Mutations in a nanobody designed against a Stenotrophomonas DUF4189 protein

The target was a DUF4189 domain-containing protein from Stenotrophomonas, possibly a single domain of it. The site consisted mainly of beta strands, bordered by helices and loops.

Target sequence: MPTGKWETRWGALAQDADHQVGQNLAIGVAEVKKSKREARSLALSECQRMGGQKCKVILEYHNQCAALAGPVIGSVPLADVTTVAYRSPNEEDAKAESVRRCESEGKGRSCTVIYSACSMSEFKPFR

Starting binder, a 113-residue nanobody: DVQLQASGGGSVQAGGSLRLSCVASQNILNFPNIGWYRQVPGSQRERVALIMLNQDSYAGSVEGRFTISRDNAKNSIYLQMNNLKPEDSAVYYCRAFNDTAYWGQGTQVTVSS

The predicted pose of the binder on its target:
């Protein structure tokens, strides 16, 4: 009978801390990486490639899911306003909470989920 | 509800190219996140390429080799895959996301050494 081990998988989200209104918000993501360092590095690198001036990791997670929510006007997501992230073992909970937090940042603010992903552990058989 | 149909998979030698297509049953212009994931047996689906807030985002393992694009008039998204490697072999799924995730049925890509 083959046996194995559960291996941790990491994700991370980064965004530009110096973003200004009128400029597209630079965001970087990483999913299903074998280490926290790799996930953080890839998220930061993607954020920098998108033009981020001062990219920072805003969320890192392992064996869980993450969601990122941002404001909308009508049905159109705003690309130049900062986003809110949340992590949870359940992807639907991460989505719901990220929206709830995003909407709580302003009276009458409406938000939508921009991104969600899971980086769950993986079973790797010995053989 | 949005229906997605992926196509364009197949078998190719290492170093070759394939172009995947995904057609949506309705307009996805304002969806904040659309793109491609892939999955090999025993692993979870992983991001390949996304158009997120109208910006292209790529997994590090495919950056510089794959290009995502879309044609809003045809409600379609594409993945141009160049310089394919055996580790790119997977089922590729398109996804459109607007509060709800809509997935295509997947298309197999097989890259032989």
């Amino acid at each position: 009978m083959p046996t194995g081990k559960w291996e941790t998988r990491w994700g991370a989200l980064a965004q530009d801390a110096d973003h200004q209104v009128g400029q597209n918000l630079a965001i970087g993501v990483a999913e299903v990486k074998k280490s926290k360092r790799e996930a953080r590095s890839l998220a930061l690198s993607e954020c920098q490639r998108m033009g981020g001036q001062k990219c920072k990791v805003i969320l890192e997670y392992h064996n869980q899911c993450a969601a990122l929510a941002g404001p909308v006007i009508g049905s159109v997501p705003l690309a130049d306003v900062t986003t809110v992230a949340y992590r949870s073992p359940n992807e639907e909970d991460a989505k719901a909470e990220s929206v709830r937090r995003c909407e709580s940042e302003g009276k009458g603010r409406s938000c939508t989920v921009i991104y969600s992903a899971c980086s769950m552990s993986e079973f790797k058989p010995f053989r | 509800d949005v229906q997605l149909q992926a196509s364009g998979g197949g078998s190719v030698q290492a170093g070759g190219s394939l172009r995947l297509s995904c057609v949506a049953s309705q307009n996805i212009l304002n969806f904040p996140n659309i793109g491609w994931y892939r999955q090999v047996p025993g692993s979870q689906r992983e991001r390949v390429a996304l158009i997120m807030l109208n910006q292209d985002s790529y997994a590090g393992s495919v950056e510089g080799r794959f290009t995502i694009s879309r044609d809003n008039a045809k409600n379609s998204i594409y993945l141009q895959m160049n310089n394919l490697k055996p580790e790119d072999s997977a089922v590729y799924y398109c996804r459109a996301f607007n509060d709800t995730a809509y997935w295509g049925q997947g298309t197999q890509v097989t890259v032989s050494s």

All structures and changes in binding were predicted computationally, and none was confirmed by measurement. Residues were numbered sequentially along each chain, not by an antibody scheme. Each variant was made from the best design so far and compared with it, and only improvements were carried forward.

Variant 1. Asn33Trp replaced a CDR1 residue that hydrogen-bonded to the backbone of target Ile114. So edited, the binder was predicted to bind far less strongly. No reliable complex emerged, probably because the bulky indole could not fit where a small amide had met the target strand.

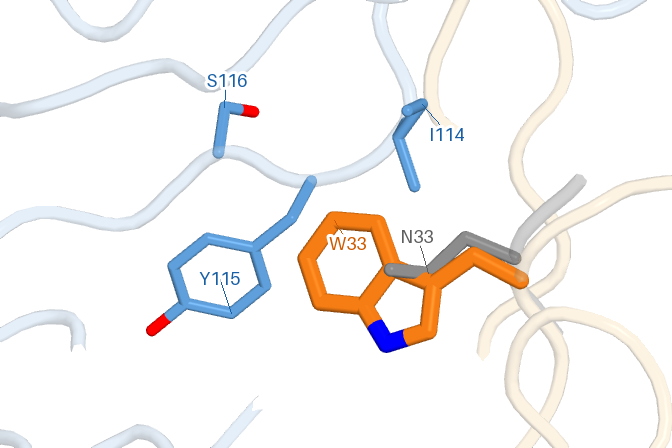
Asn33Trp near target Ile114, Tyr115 and Ser116, with the old side chain in gray, the new one in orange and target residues in blue. These views use one predicted model apiece and draw its polar contacts as dashes; the discussion ignores those that don't recur across predictions.

Variant 2. Pro32Phe changed a CDR1 residue that rested against target Pro77 and Ile114. With this mutation, predicted affinity rose, and Phe32 was kept. The new ring only grazed target Ile73, but binder Asn33 gained a hydrogen bond to the backbone of target Val113, and the backbone of binder Tyr58 gained one to target Glu46. The benefit may therefore have been indirect.

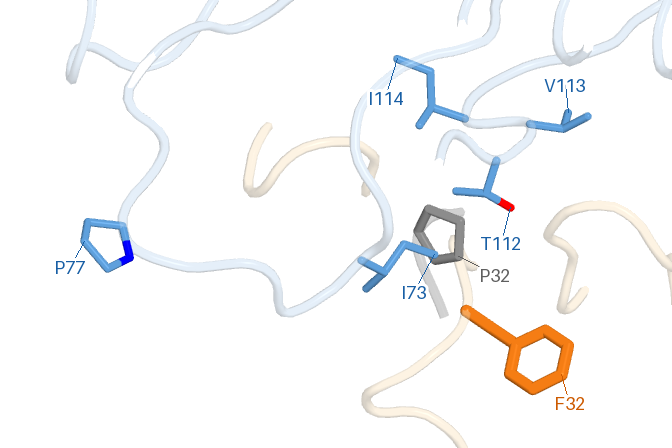
Pro32Phe with target Ile73, Pro77 and Thr112 to Ile114.

Variant 3. Tyr58Phe removed the hydroxyl from a CDR2 residue whose backbone bonded to target Glu46. The mutation made the binder a looser predicted partner. Phe58 scarcely reached that glutamate, and binder Asn33 lost its bond to target Ile114. The hydroxyl may have helped position the binder's backbone.

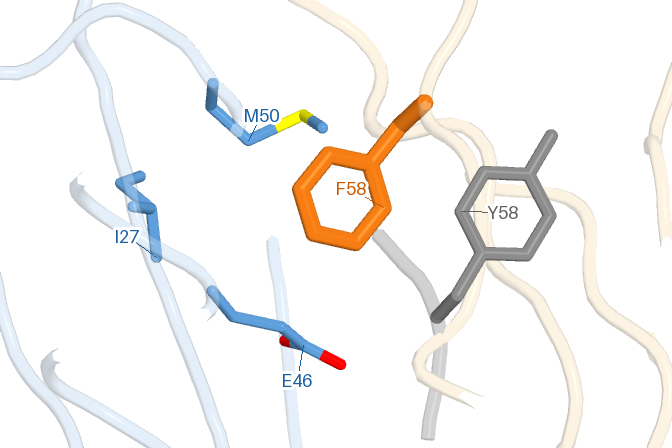
Tyr58Phe with target Ile27, Glu46 and Met50, the old binder laid onto the new pose.

Variant 4. Leu53Gly removed a CDR2 side chain that lay against target Ile114. The edited binder was expected to bind less strongly. Gly53 made no lasting contact, and hydrogen bonds to target Ile114, Glu122 and Glu46 disappeared elsewhere. Lost hydrophobic cover and a more flexible loop were plausible causes.

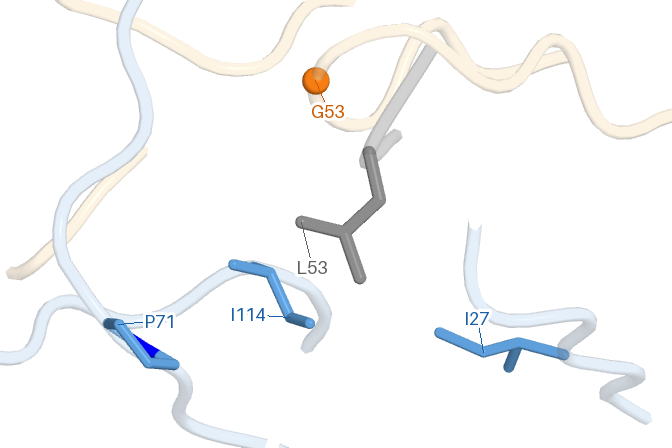
Leu53Gly with target Ile27, Pro71 and Ile114.

Variant 5. Phe32Tyr, Asn33Gln and Asp99Asn were introduced together. Phe32 had grazed target Ile73, Asn33 had bonded to the target backbone at Val113 and Ile114, and Asp99 in CDR3 had bonded to target Lys95, Thr112 and Val113. With these mutations, predicted affinity fell sharply. The binder could not be placed reliably, and the effect could not be assigned to any one mutation.

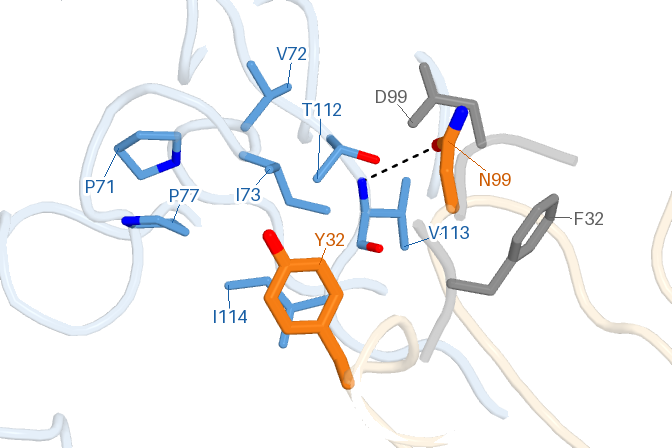
Asp99Asn and Phe32Tyr with target Pro71 to Ile73, Pro77 and Thr112 to Ile114.

Variant 6. Asn33Ile replaced the amide that bonded to the target backbone at Val113 and Ile114. The result was a far looser predicted partner. No dependable pose was found, consistent with a branched hydrocarbon being unable to satisfy the strand's polar backbone groups.

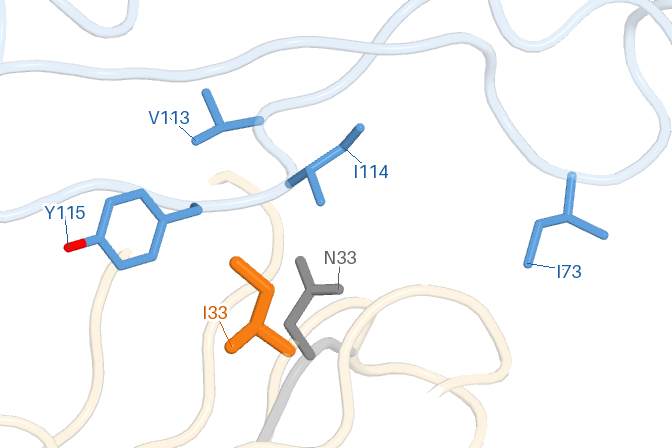
Asn33Ile with target Ile73 and Val113 to Tyr115.

Variant 7. Asn33Gln lengthened the same backbone-binding side chain by a methylene group. So edited, the binder was predicted to bind far less strongly. Gln33 bonded to target Ile114 and touched Tyr115, but no longer bonded to Val113. Binder Phe32 gained packing, while binder Leu50 left target Tyr115 and binder Gln44 lost a bond to target Glu122. The extra length may have shifted the wider interface.

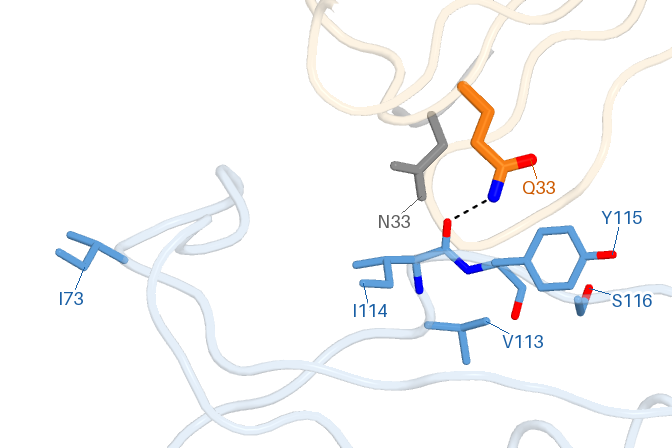
Asn33Gln with target Ile73 and Val113 to Ser116.

Variant 8. Phe97Tyr added a hydroxyl to a CDR3 ring that sat against target Ile114 and Tyr115. With this mutation, computed affinity dropped steeply. No convincing complex formed, perhaps because the hydroxyl lacked room or a hydrogen-bonding partner.

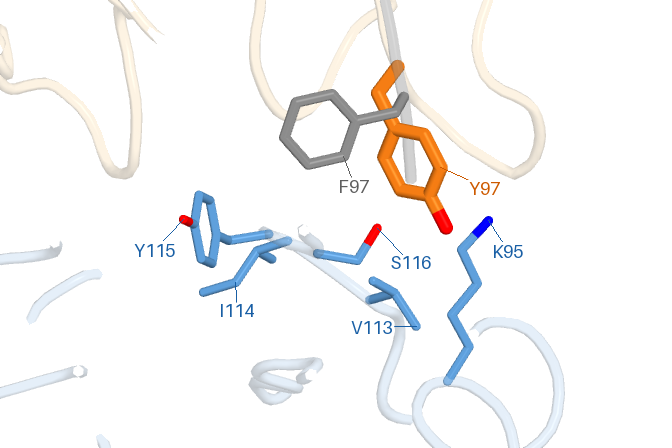
Phe97Tyr with target Lys95 and Val113 to Ser116.

Variant 9. Met52Thr shortened a CDR2 side chain that contacted target Ile27 and Tyr115. The binder became a tighter predicted partner, and Thr52 was carried forward alongside Phe32. Thr52 hydrogen-bonded to the backbone of target Ile114, as binder Asn33 ceased to do so. Binder Glu46 gained a salt bridge to target Lys33, although polar contacts with target Glu31 and Glu46 were lost. A small polar residue may have suited the exposed strand backbone better than methionine.

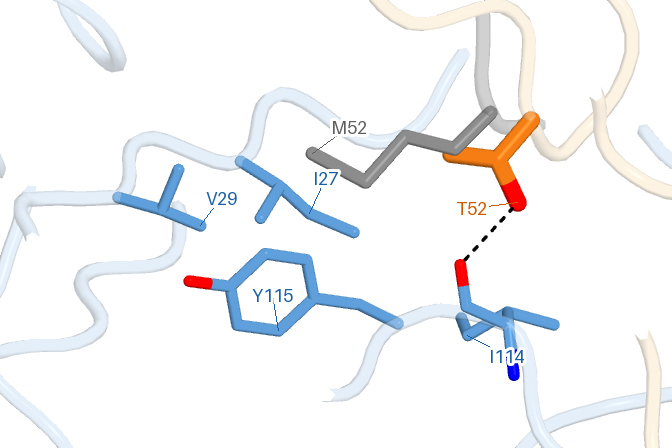
Met52Thr with target Ile27, Val29, Ile114 and Tyr115.

Variant 10. Asn33Met, Arg95Gln and Ala101Tyr were combined. Asn33 had contacted target Val113 and Ile114. In CDR3, Arg95 had formed a salt bridge with target Glu91 and hydrogen bonds with Ser116, while Ala101 had brushed target Lys95. The edited binder was expected to bind far less strongly. It had no reliable pose, possibly through loss of those polar contacts, but the mutations were not tested separately.

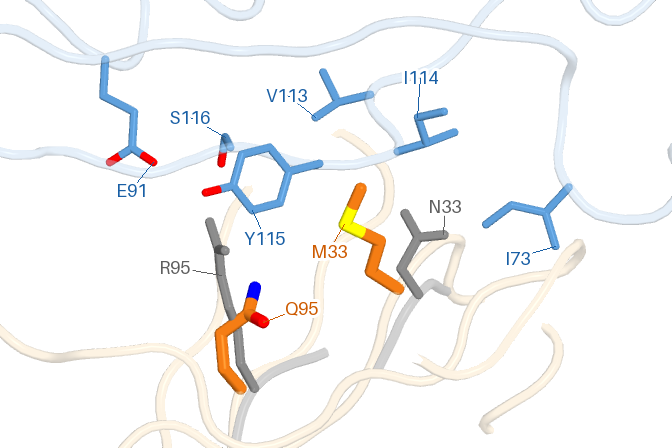
Asn33Met and Arg95Gln with target Glu91 and Val113 to Ser116, the variant laid onto the earlier design's pose.

Variant 11. Phe97Leu replaced the ring lying along target Val113, Ile114 and Tyr115 with a smaller aliphatic group. With this mutation, predicted affinity fell greatly. The binder's placement became uncertain, suggesting that this design depended on the ring's packing.

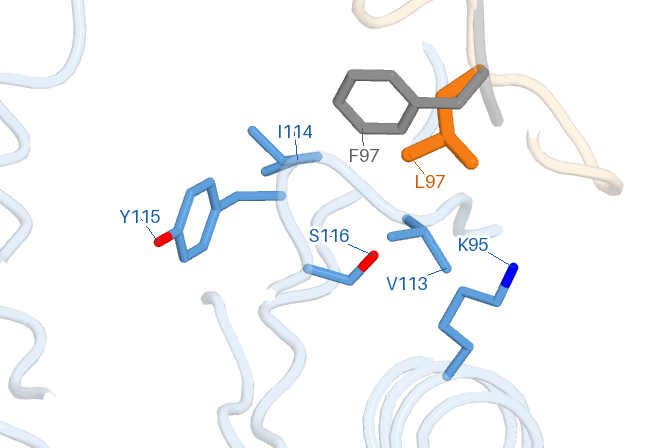
Phe97Leu with target Lys95 and Val113 to Ser116.

Variant 12. Phe32Pro restored the original proline in place of the ring that grazed target Ile73. This made the binder a far looser predicted partner. No trustworthy pose emerged, and the slight contact of Phe32 did not explain so large an effect.

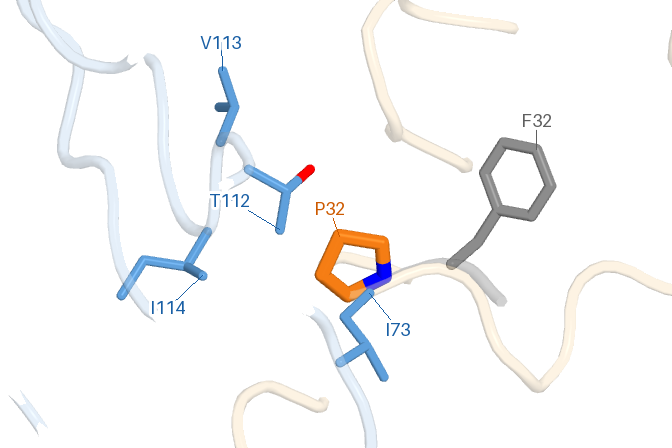
Phe32Pro with target Ile73 and Thr112 to Ile114, the variant laid onto the earlier design's pose.

Variant 13. Phe32Pro, Phe97Leu and Asp99Asn were made together. Phe32 had grazed target Ile73, Phe97 had covered target Val113 to Tyr115, and Asp99 had bonded to target Lys95, Thr112 and Val113. So edited, the binder was predicted to bind more strongly, and all three mutations were kept. Pro32 nestled against target Val72, Gly74, Thr112 and Ile114, and Leu97 against target Val113, Tyr115 and Ser116. Asn99 touched target Thr112 and bonded to the Val113 backbone. Binder Asn33 moved its bond from target Val113 to Ile114, and binder Tyr37 engaged target Glu31. Since Phe32Pro and Phe97Leu had each fared badly alone, the mutations probably acted jointly to reseat the loops; Asp99Asn was never tested alone.

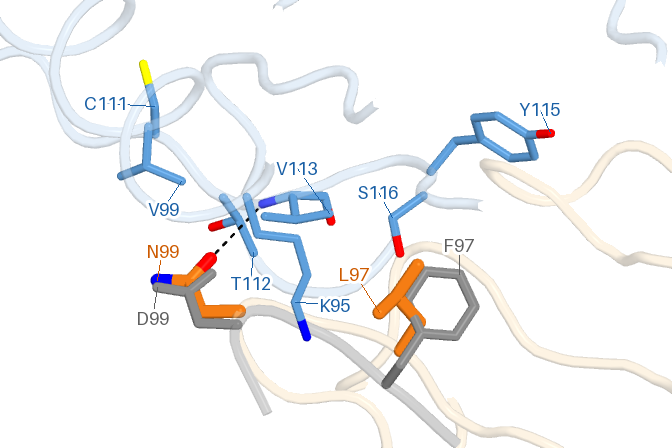
Asp99Asn and Phe97Leu with target Lys95, Thr112, Val113, Tyr115 and Ser116.

Variant 14. Asn98Met changed a CDR3 residue in marginal contact with target Thr112 and Val113. With this mutation, modelled affinity fell sharply. No reliable complex was obtained. The contacts offered little explanation, though asparagine may have supported the loop's shape.

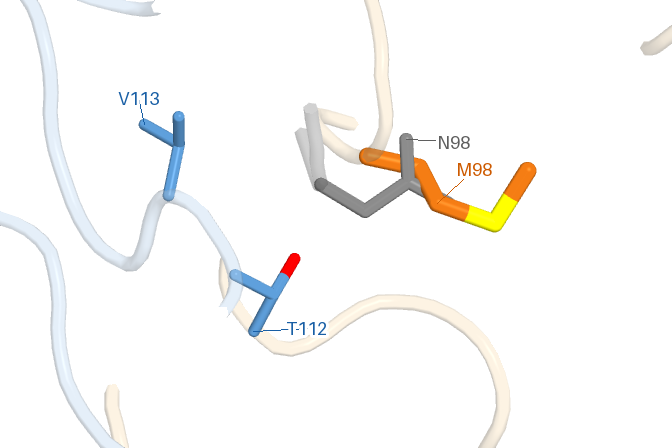
Asn98Met with target Thr112 and Val113.

Variant 15. Pro32Tyr replaced the proline seated among target Val72, Gly74, Thr112 and Ile114. The binder became a much looser predicted partner. Tyr32 lay against target Pro77 and Thr112 instead, and new contacts formed elsewhere with target Met50 and Lys95. These apparently did not make up for the close fit of proline in this design.

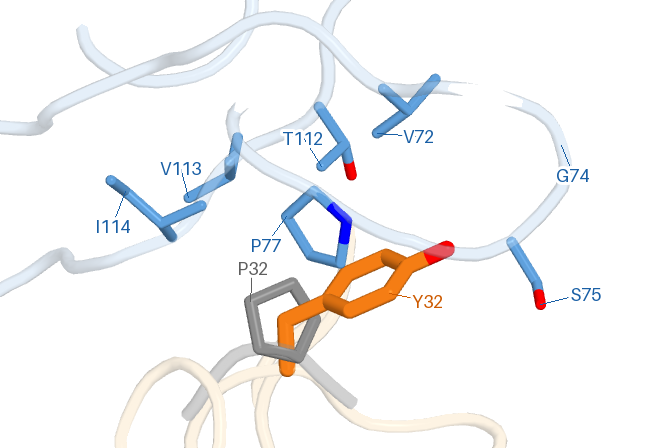
Pro32Tyr with target Val72, Gly74, Pro77, Thr112 and Ile114.

Variant 16. Asn33Val exchanged the amide bonded to the backbone of target Ile114 for a nonpolar group of similar size. The edited binder was predicted to bind far less strongly. Val33 touched Ile114 without a hydrogen bond, and binder Tyr37 lost its hold on target Glu31. Gains elsewhere, including a salt bridge to target Glu91, seemed not to compensate, suggesting that position 33 needed polarity as well as small size.

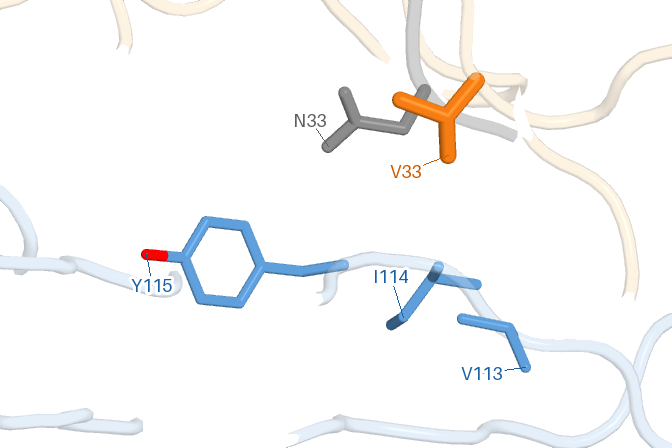
Asn33Val with target Val113 to Tyr115.

The best design overall was variant 13, predicted to bind far more strongly than the starting nanobody. It differed from the start by Met52Thr, Phe97Leu and Asp99Asn, position 32 having returned to proline.

Final sequence: DVQLQASGGGSVQAGGSLRLSCVASQNILNFPNIGWYRQVPGSQRERVALITLNQDSYAGSVEGRFTISRDNAKNSIYLQMNNLKPEDSAVYYCRALNNTAYWGQGTQVTVSS

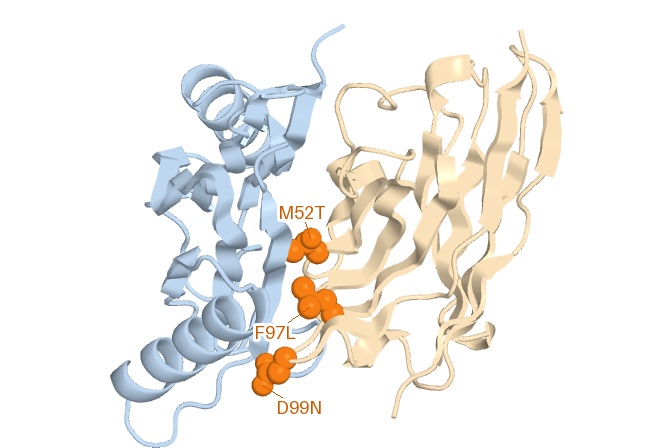
The final complex, with the target in pale blue, the binder in pale orange and side chains that differ from the start as orange spheres.

The predictions favored a binder that met the target strand from Thr112 to Ser116 with hydrogen bonds to its backbone and hydrophobic packing around them. Binder Asn33, Arg95 and Asn99 supplied those bonds, while Pro32, Leu50, Leu53 and Leu97 supplied the packing. Threonine was preferred to methionine at binder position 52, although its hydrogen bond was not evident in the final complex. Framework residues Tyr37, Gln44, Arg47 and Glu63 added polar contacts with target Glu31, Glu122, Glu46 and Arg49, respectively, but were never varied.

The clearest predicted preference was for the short amide of binder Asn33, where larger or nonpolar replacements all fared badly. The predictions also disfavored Gly53, Phe58, Tyr32, Tyr97 and Met98 in the binder. The choice at positions 32 and 97 depended on context: phenylalanine was favored at each in single comparisons with Asp99 present, whereas proline and leucine were favored as a set with Asn99.